Researcher: The target is a DUF3658 domain-containing protein from Bacillaceae: MIEEELQTIYKYSQENKQILSDIERKHFEKEWLDLSNNFGTLRIWENGEIKVVAENYYDDFIIEKAKKLIGKKKGFLMCARLVGEVYGHILQYIGDSFLEYRVRKLIEKGIFEYKGSLEAMRYYSIKFK

The starting binder is a nanobody, numbered sequentially along its chain: EVQLLESGGGLVQAGDSLRLSCAASGRTFDIVTVGWFRQAPGKEREFVAAIRWISGSTYYADSVKGRFTISRDNAKNTVYLQMNSLKPEDTAIYYCAAELKYDLDIPIRPSEYDYWGQGTQVTVSS

Structure prediction before any mutation:
């Protein structure tokens, strides 16, 4: 929400030709840079403020959604379907590209194995290793 | 259901180490989190440590951080609690518990766990 608010304020400033004070502009630029420069972390909105968590914060959620979608059969599940399911159940603004990045990390960790092409999420499927 | 069986408790001296085991059977595919709790005489069960069943992510109570290590052996459906530098205040019945419902926050309350073992006694003498 803060990131959305900052984006909205910048859009209004540009579209309505408003001139921000130097102090206001510098403040917004610093907040955006701080949010952008934290490698290996994820920003989430919680209780009216931004909370910094590890980038693997949703990995267990991804795993549990995969368990429900695959079931006891332990078959392959298309990555795009898994990402879509997770995206649709998260109360945060987190893009599908980031969620696929985490699926690929779960493959690297040996939690999932894959078949198909890693070129895009619609071209490969995962199952539990 | 899920059946949980603790083992490895005993009587040890302060400063010793002990490893507890929690063997899971039944609906083990459905387990989300396994936790260890302990209960000293006259006290409520308190959280000790937890591990996510699949990812292996671990969580510890402040009172045991740096001394206890929770781990899982995937092939044996078993969770371990390695307890080092034991103190008399670690004396308790230790319980393992399993949660089958997912929440983003790690469950630290006994009421959040669905299945419980019968417990194993750990006694640490001075």

Where do they meet?

Modeller: Mainly along a helical stretch of the target, with aromatic Y58 and F61, acidic D60 and E64, hydrophobic I63 and basic K67. The binder's CDR1 loop lies by E64 and K67, CDR2 by D60 and I63, and CDR3 by the aromatics. All structures and outcomes here are computed, and none is confirmed by experiment.

Researcher: Call the best design so far the template. Binder D30 grazes target K67, V32 rests on E64, and R52 and S55 meet D60 through a salt bridge and a hydrogen bond. Do D30T, V32I, R52H and S55V together reduce affinity?

Modeller: Yes, predicted affinity drops sharply. No reliable pose emerges. Histidine is mostly neutral and valine lacks a hydroxyl, so the hold on target D60 probably suffers, though no single replacement can be blamed.

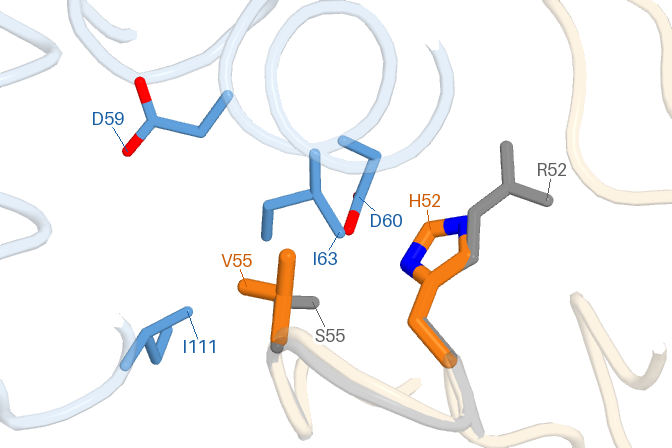
Binder S55V and R52H are laid onto the earlier pose near target D59, D60, I63 and I111, with old side chains gray, new ones orange and target residues blue. Each close-up shows one of several predicted models, with close polar atoms joined by dashes; a bond that most other predictions lack is treated as absent in the text.

Researcher: Would D30T, R52K, S55D and L104I hurt binding? Three of those positions are familiar, and binder L104 leans on target Y58.

Modeller: Yes, they are predicted to hurt badly. The pose is uncertain, but aspartate at binder position 55 could repel target D60, where serine offers a hydrogen bond.

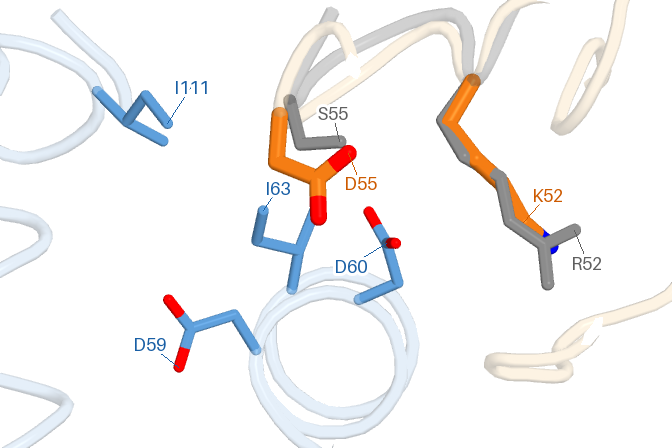
Binder S55D and R52K are laid onto the earlier pose beside target D59, D60, I63 and I111.

Researcher: If we make L104I, at that contact with target Y58, and D105E, where the binder has no steady partner, do we lose affinity?

Modeller: No, we are predicted to gain it, and both enter the template. Binder I104 touches target Y57 and Y58, while E105 forms a salt bridge with target K51. Glutamate's extra reach may outweigh its closeness to the target's like-charged E46, but this trial doesn't separate the two replacements.

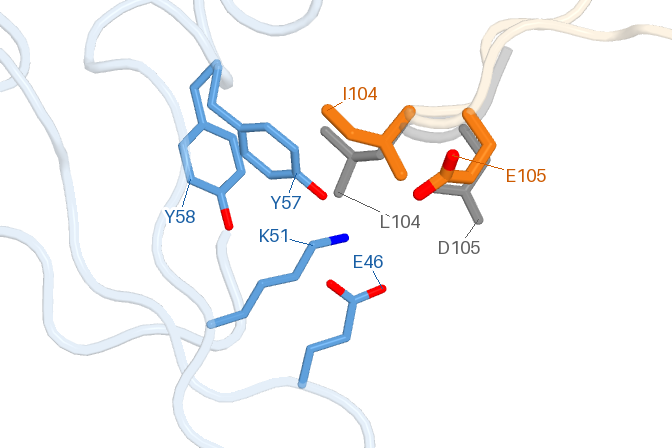
Binder L104I and D105E appear with target E46, K51, Y57 and Y58.

Researcher: I104G removes the side chain lying on target Y57 and Y58. Is that better, worse or the same as the template?

Modeller: About the same in predicted binding, so I104 stays. Glycine makes no steady contact, which suggests this packing contributes little.

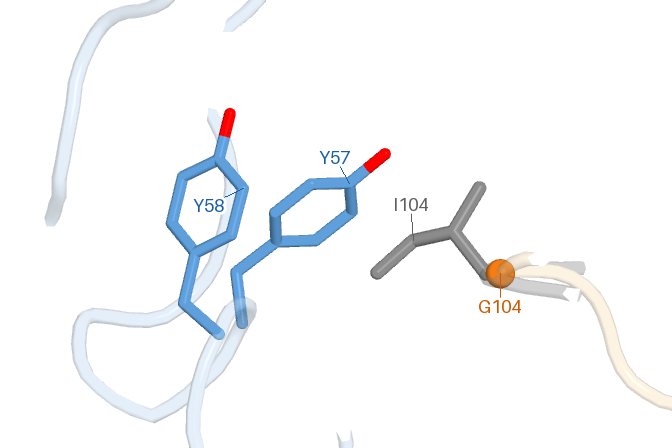
Binder I104G is shown beside target Y57 and Y58.

Researcher: With V32I and R52K, at the contacts with target E64 and D60 respectively, would the complex be more or less stable?

Modeller: Much less stable, by prediction, with no dependable pose. Lysine keeps the charge but lacks arginine's flat, multiply hydrogen-bonding tip, and isoleucine adds bulk. Either could be responsible.

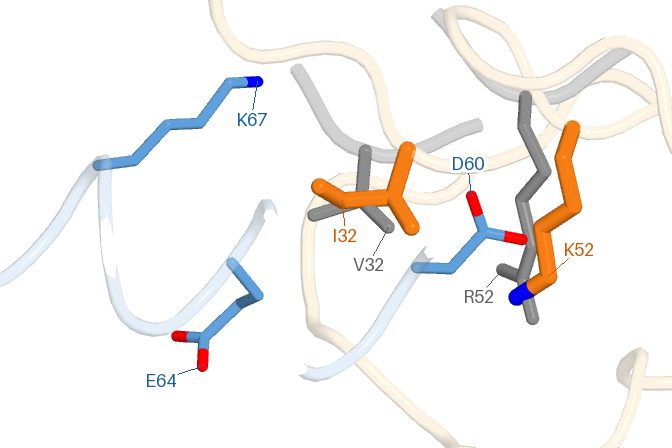
Binder R52K and V32I appear with target D60, E64 and K67.

Researcher: Binder I54 sits against target I63. Does I54F reduce affinity?

Modeller: Yes, it reduces predicted affinity. The ring reaches target K67 and F128 as well as I63, so the contacts don't explain the loss. Isoleucine's shape may simply fit better.

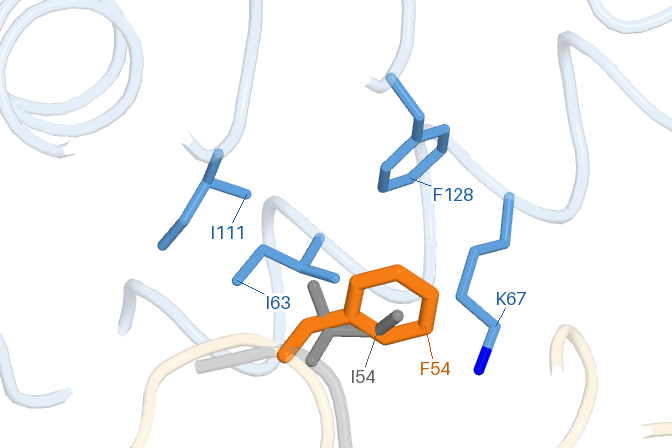
Binder I54F is shown among target I63, K67, I111 and F128.

Researcher: Would D30S and S55T hurt? Binder D30 only brushes target K67, while S55 hydrogen-bonds to D60.

Modeller: Yes, a large loss is predicted, and the pose is unresolved. Threonine keeps the hydroxyl, but its methyl might spoil the approach to target D60. A cost from D30S is also possible.

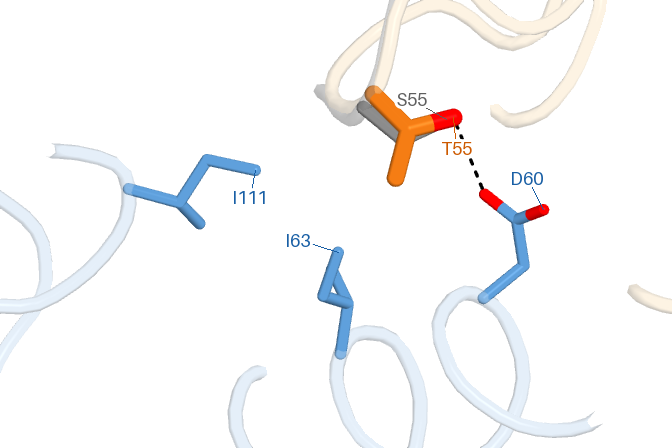
Binder S55T is shown near target D60, I63 and I111.

Researcher: If we make S55L alone, replacing that partner of target D60, do we lose affinity?

Modeller: Yes, computed affinity falls steeply. Leucine lies against target D59, D60 and I63, but the hydrogen bond is gone. A nonpolar group beside two carboxylates is probably a poor exchange for it.

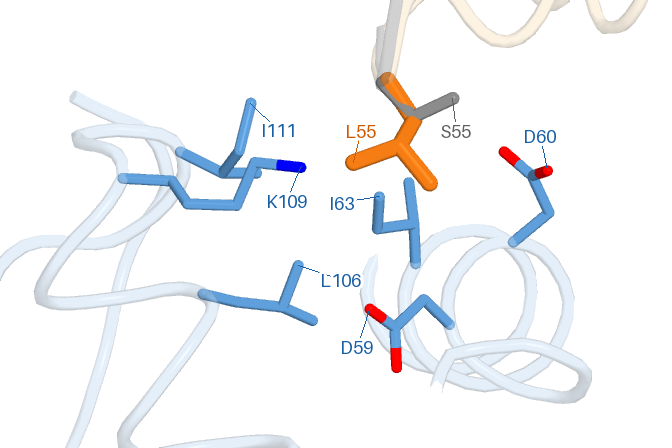
Binder S55L appears with target D59, D60, I63, L106, K109 and I111.

Researcher: Binder Y102 covers target D60, F61 and E64, and I104 meets target Y57 and Y58. Is Y102R with I104T better, worse or the same?

Modeller: Far worse in the prediction, with no trustworthy pose. Since position 104 tolerates glycine, I suspect the arginine, whose charge may suit target F61 poorly despite the acids nearby.

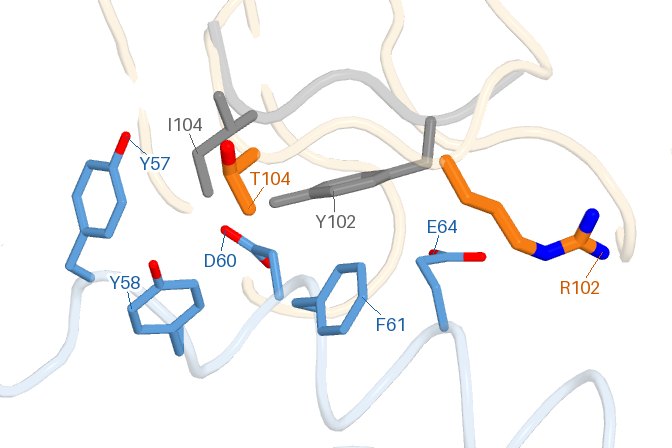
Binder Y102R and I104T appear with target Y57, Y58, D60, F61 and E64.

Researcher: Binder F29 touches target K67, G71 and K74, with a backbone hydrogen bond to K67, and R52 pairs with D60. Would F29Y and R52H make the complex more or less stable?

Modeller: Far less stable, as modelled, and the new contacts are uncertain. Every variant replacing binder R52 fares badly, which points to its salt bridge, although other replacements always accompany it.

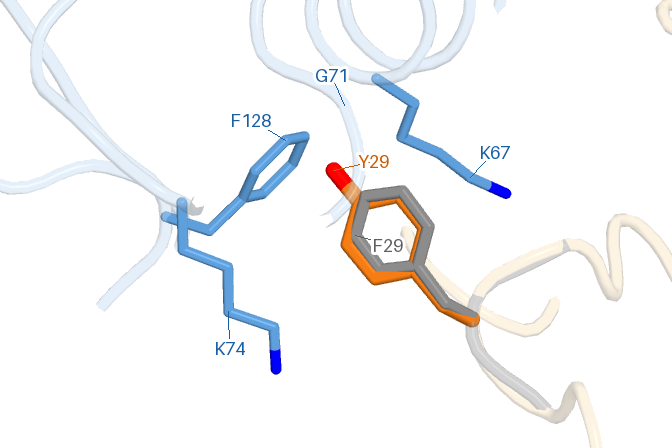
Binder F29Y is laid onto the earlier pose by target K67, G71, K74 and F128.

Researcher: Binder D30 skims target K67, I31 makes a backbone hydrogen bond to it, I54 meets I63, and Y102 covers D60, F61 and E64. Do D30G, I31D, I54L and Y102N reduce affinity?

Modeller: Yes, the expected reduction is large. The binder cannot be placed with confidence. Trading isoleucine and tyrosine for small polar residues might cost packing or disturb the loops, but the causes are entangled.

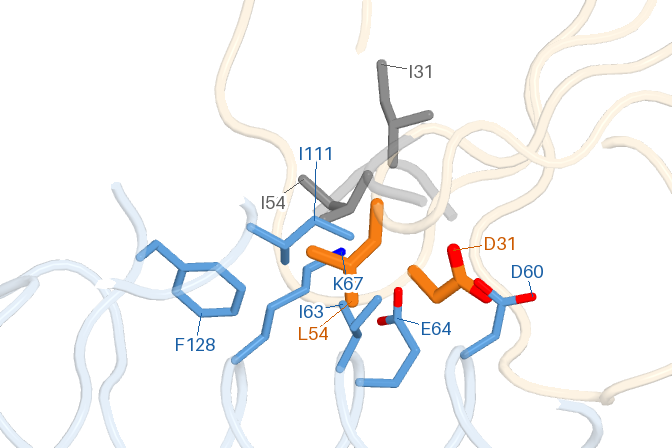
Binder I54L and I31D are laid onto the earlier pose near target D60, I63, E64, K67, I111 and F128.

Researcher: Would Y102M alone, over target D60, F61 and E64, hurt how the binder sticks?

Modeller: No, it is predicted to help, and it joins the template. Methionine touches the same residues. Elsewhere, binder F29 gains contact with target K72, I54 with K67, and I104 with F61. A flexible, nonpolar side chain may let the loops settle closer than the rigid ring does.

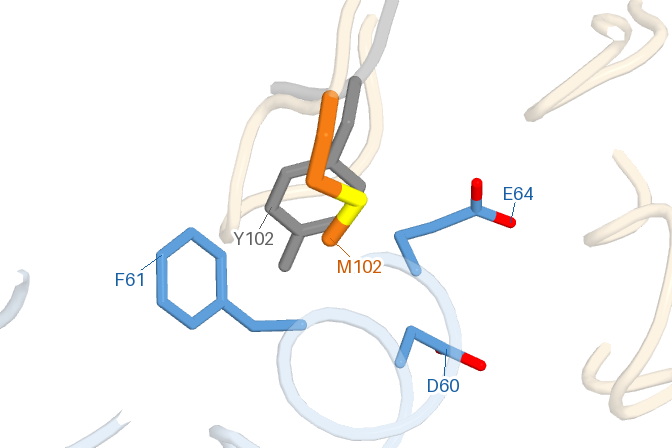
Binder Y102M is shown against target D60, F61 and E64.

Researcher: Binder F29 now touches target K67, G71 and K72, and I54 touches I63, K67 and F128. Binder V32 and S55 still meet E64 and D60. If we make F29I, V32W, I54R and S55K, do we lose affinity?

Modeller: Yes, predicted affinity falls a long way, without a credible pose. Tryptophan may crowd target E64, while the new charges disrupt a largely hydrophobic contact and the serine's hydrogen bond.

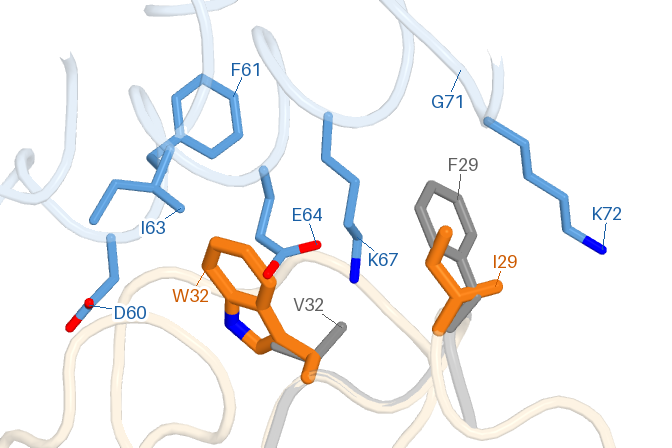
Binder F29I and V32W are laid onto the earlier pose near target residues including E64, K67, G71 and K72.

Researcher: Binder S57 hardly reaches target D60. Is S57Y better, worse or the same as the template?

Modeller: Far worse, by prediction. The tyrosine lies on target V53, A54, N56 and Y57, and the pose shifts. Binder I54 and S55 gain backbone hydrogen bonds to target D60, but F29 loses its hold on K67 and G71. In this template, accommodating the ring seems to pull CDR1 away.

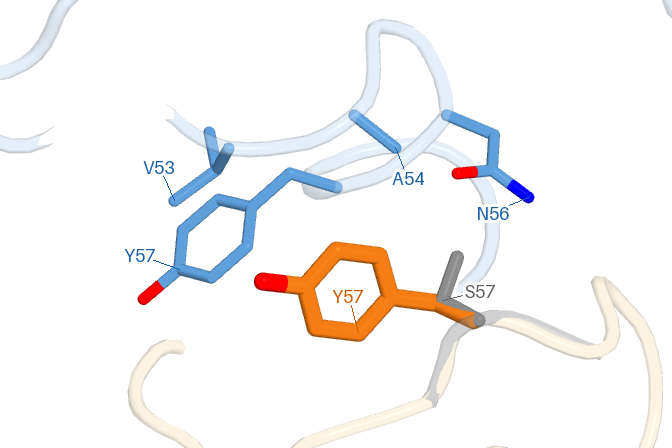
Binder S57Y appears with target V53, A54, N56 and Y57, with the old binder laid onto the new pose.

Researcher: If S55Y replaced the serine bonded to target D60, would the complex be more or less stable?

Modeller: Less stable, as computed. Tyrosine hydrogen-bonds to target N56 and D59 and touches D59, D60, I63, L106, K109 and I111. Those gains apparently don't repay the lost bond to D60, and binder E105 also loses its packing against target Y57.

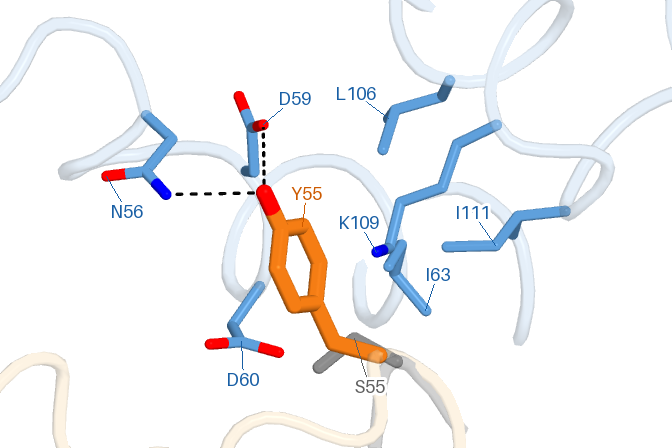
Binder S55Y is shown among target N56, D59, D60, I63, L106, K109 and I111.

Researcher: Binder F29 lies on target K67, G71 and K72, S57 and Y59 graze D60, and D103 has no steady partner. Do F29W, S57Y, Y59N and D103H reduce affinity?

Modeller: No, they raise predicted affinity, and all four enter the template. Binder W29 keeps the backbone bond to target K67 and rests on K67, K74 and F128. Binder Y57 meets target N56, D59 and K109, hydrogen-bonding to D59, and I54 picks up target I111. Binder N59 and H103 make no steady contact.

Since S57Y alone does badly, context evidently matters. Tryptophan may anchor CDR1, or the smaller N59 may leave room for the tyrosine, but no replacement can claim the gain alone.

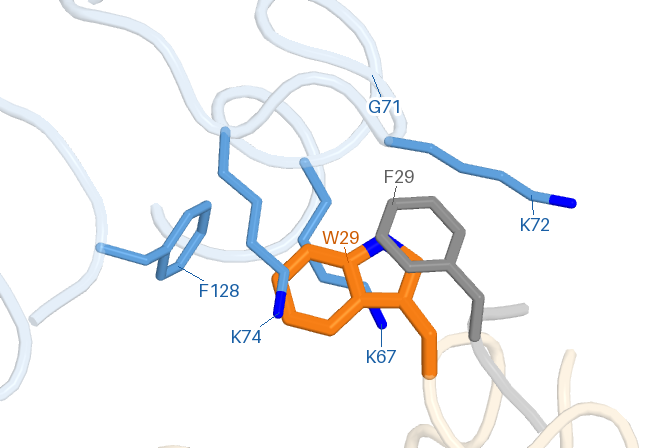
Binder F29W appears with target K67, G71, K72, K74 and F128.

Researcher: Binder V32 rests on target E64. Would V32R hurt binding?

Modeller: Yes, it is predicted to hurt greatly. Arginine forms a salt bridge with target E64 but comes near the positive K67, and the pose shifts. Binder W29 loses target F128, while I31 loses its backbone bond to K67 and I54 its packing there. Bulk and repulsion probably outweigh the new charge pair.

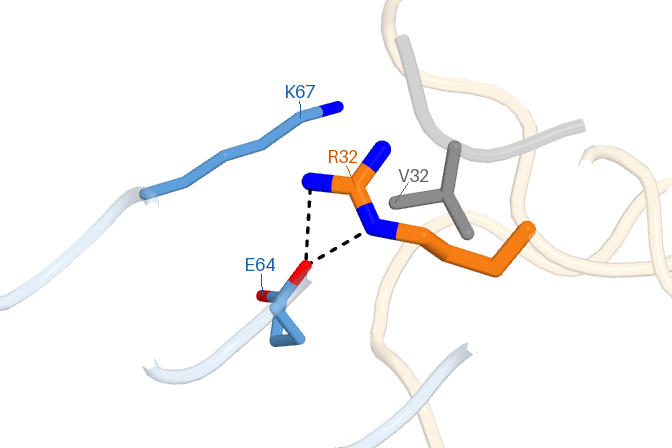
Binder V32R is shown beside target E64 and K67.

Researcher: Which design is best overall?

Modeller: The template carrying F29W, S57Y, Y59N, Y102M, D103H, L104I and D105E: EVQLLESGGGLVQAGDSLRLSCAASGRTWDIVTVGWFRQAPGKEREFVAAIRWISGYTNYADSVKGRFTISRDNAKNTVYLQMNSLKPEDTAIYYCAAELKMHIEIPIRPSEYDYWGQGTQVTVSS

It is predicted to bind far better than the start, with a confidently modelled interface.

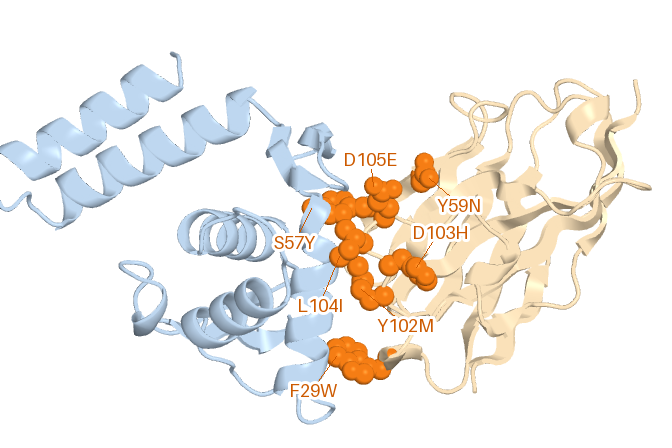
The whole final complex shows the target in pale blue and the binder in pale orange, with side chains that differ from the start as orange spheres.

Researcher: What does this target want from a binder?

Modeller: The predictions favor holding target D60 with binder R52 and the small hydroxyl of S55, with more direct evidence for the serine. Around them they favor nonpolar side chains of modest size: V32 on target E64, I54 on I63 and I111, and flexible M102 across D60, F61 and E64.

At one edge, they favor keeping the backbone bonds from binder positions 29 and 31 to target K67. Aromatic W29 and binder Y57, which bonds to target D59, are supported only as part of their set. At the other edge, acidic binder E105 reaches target K51, while position 104 appears tolerant.

They argue against larger residues at binder position 55, phenylalanine at 54, arginine at 32, and new contacts that come at the price of pulling CDR1 off target K67.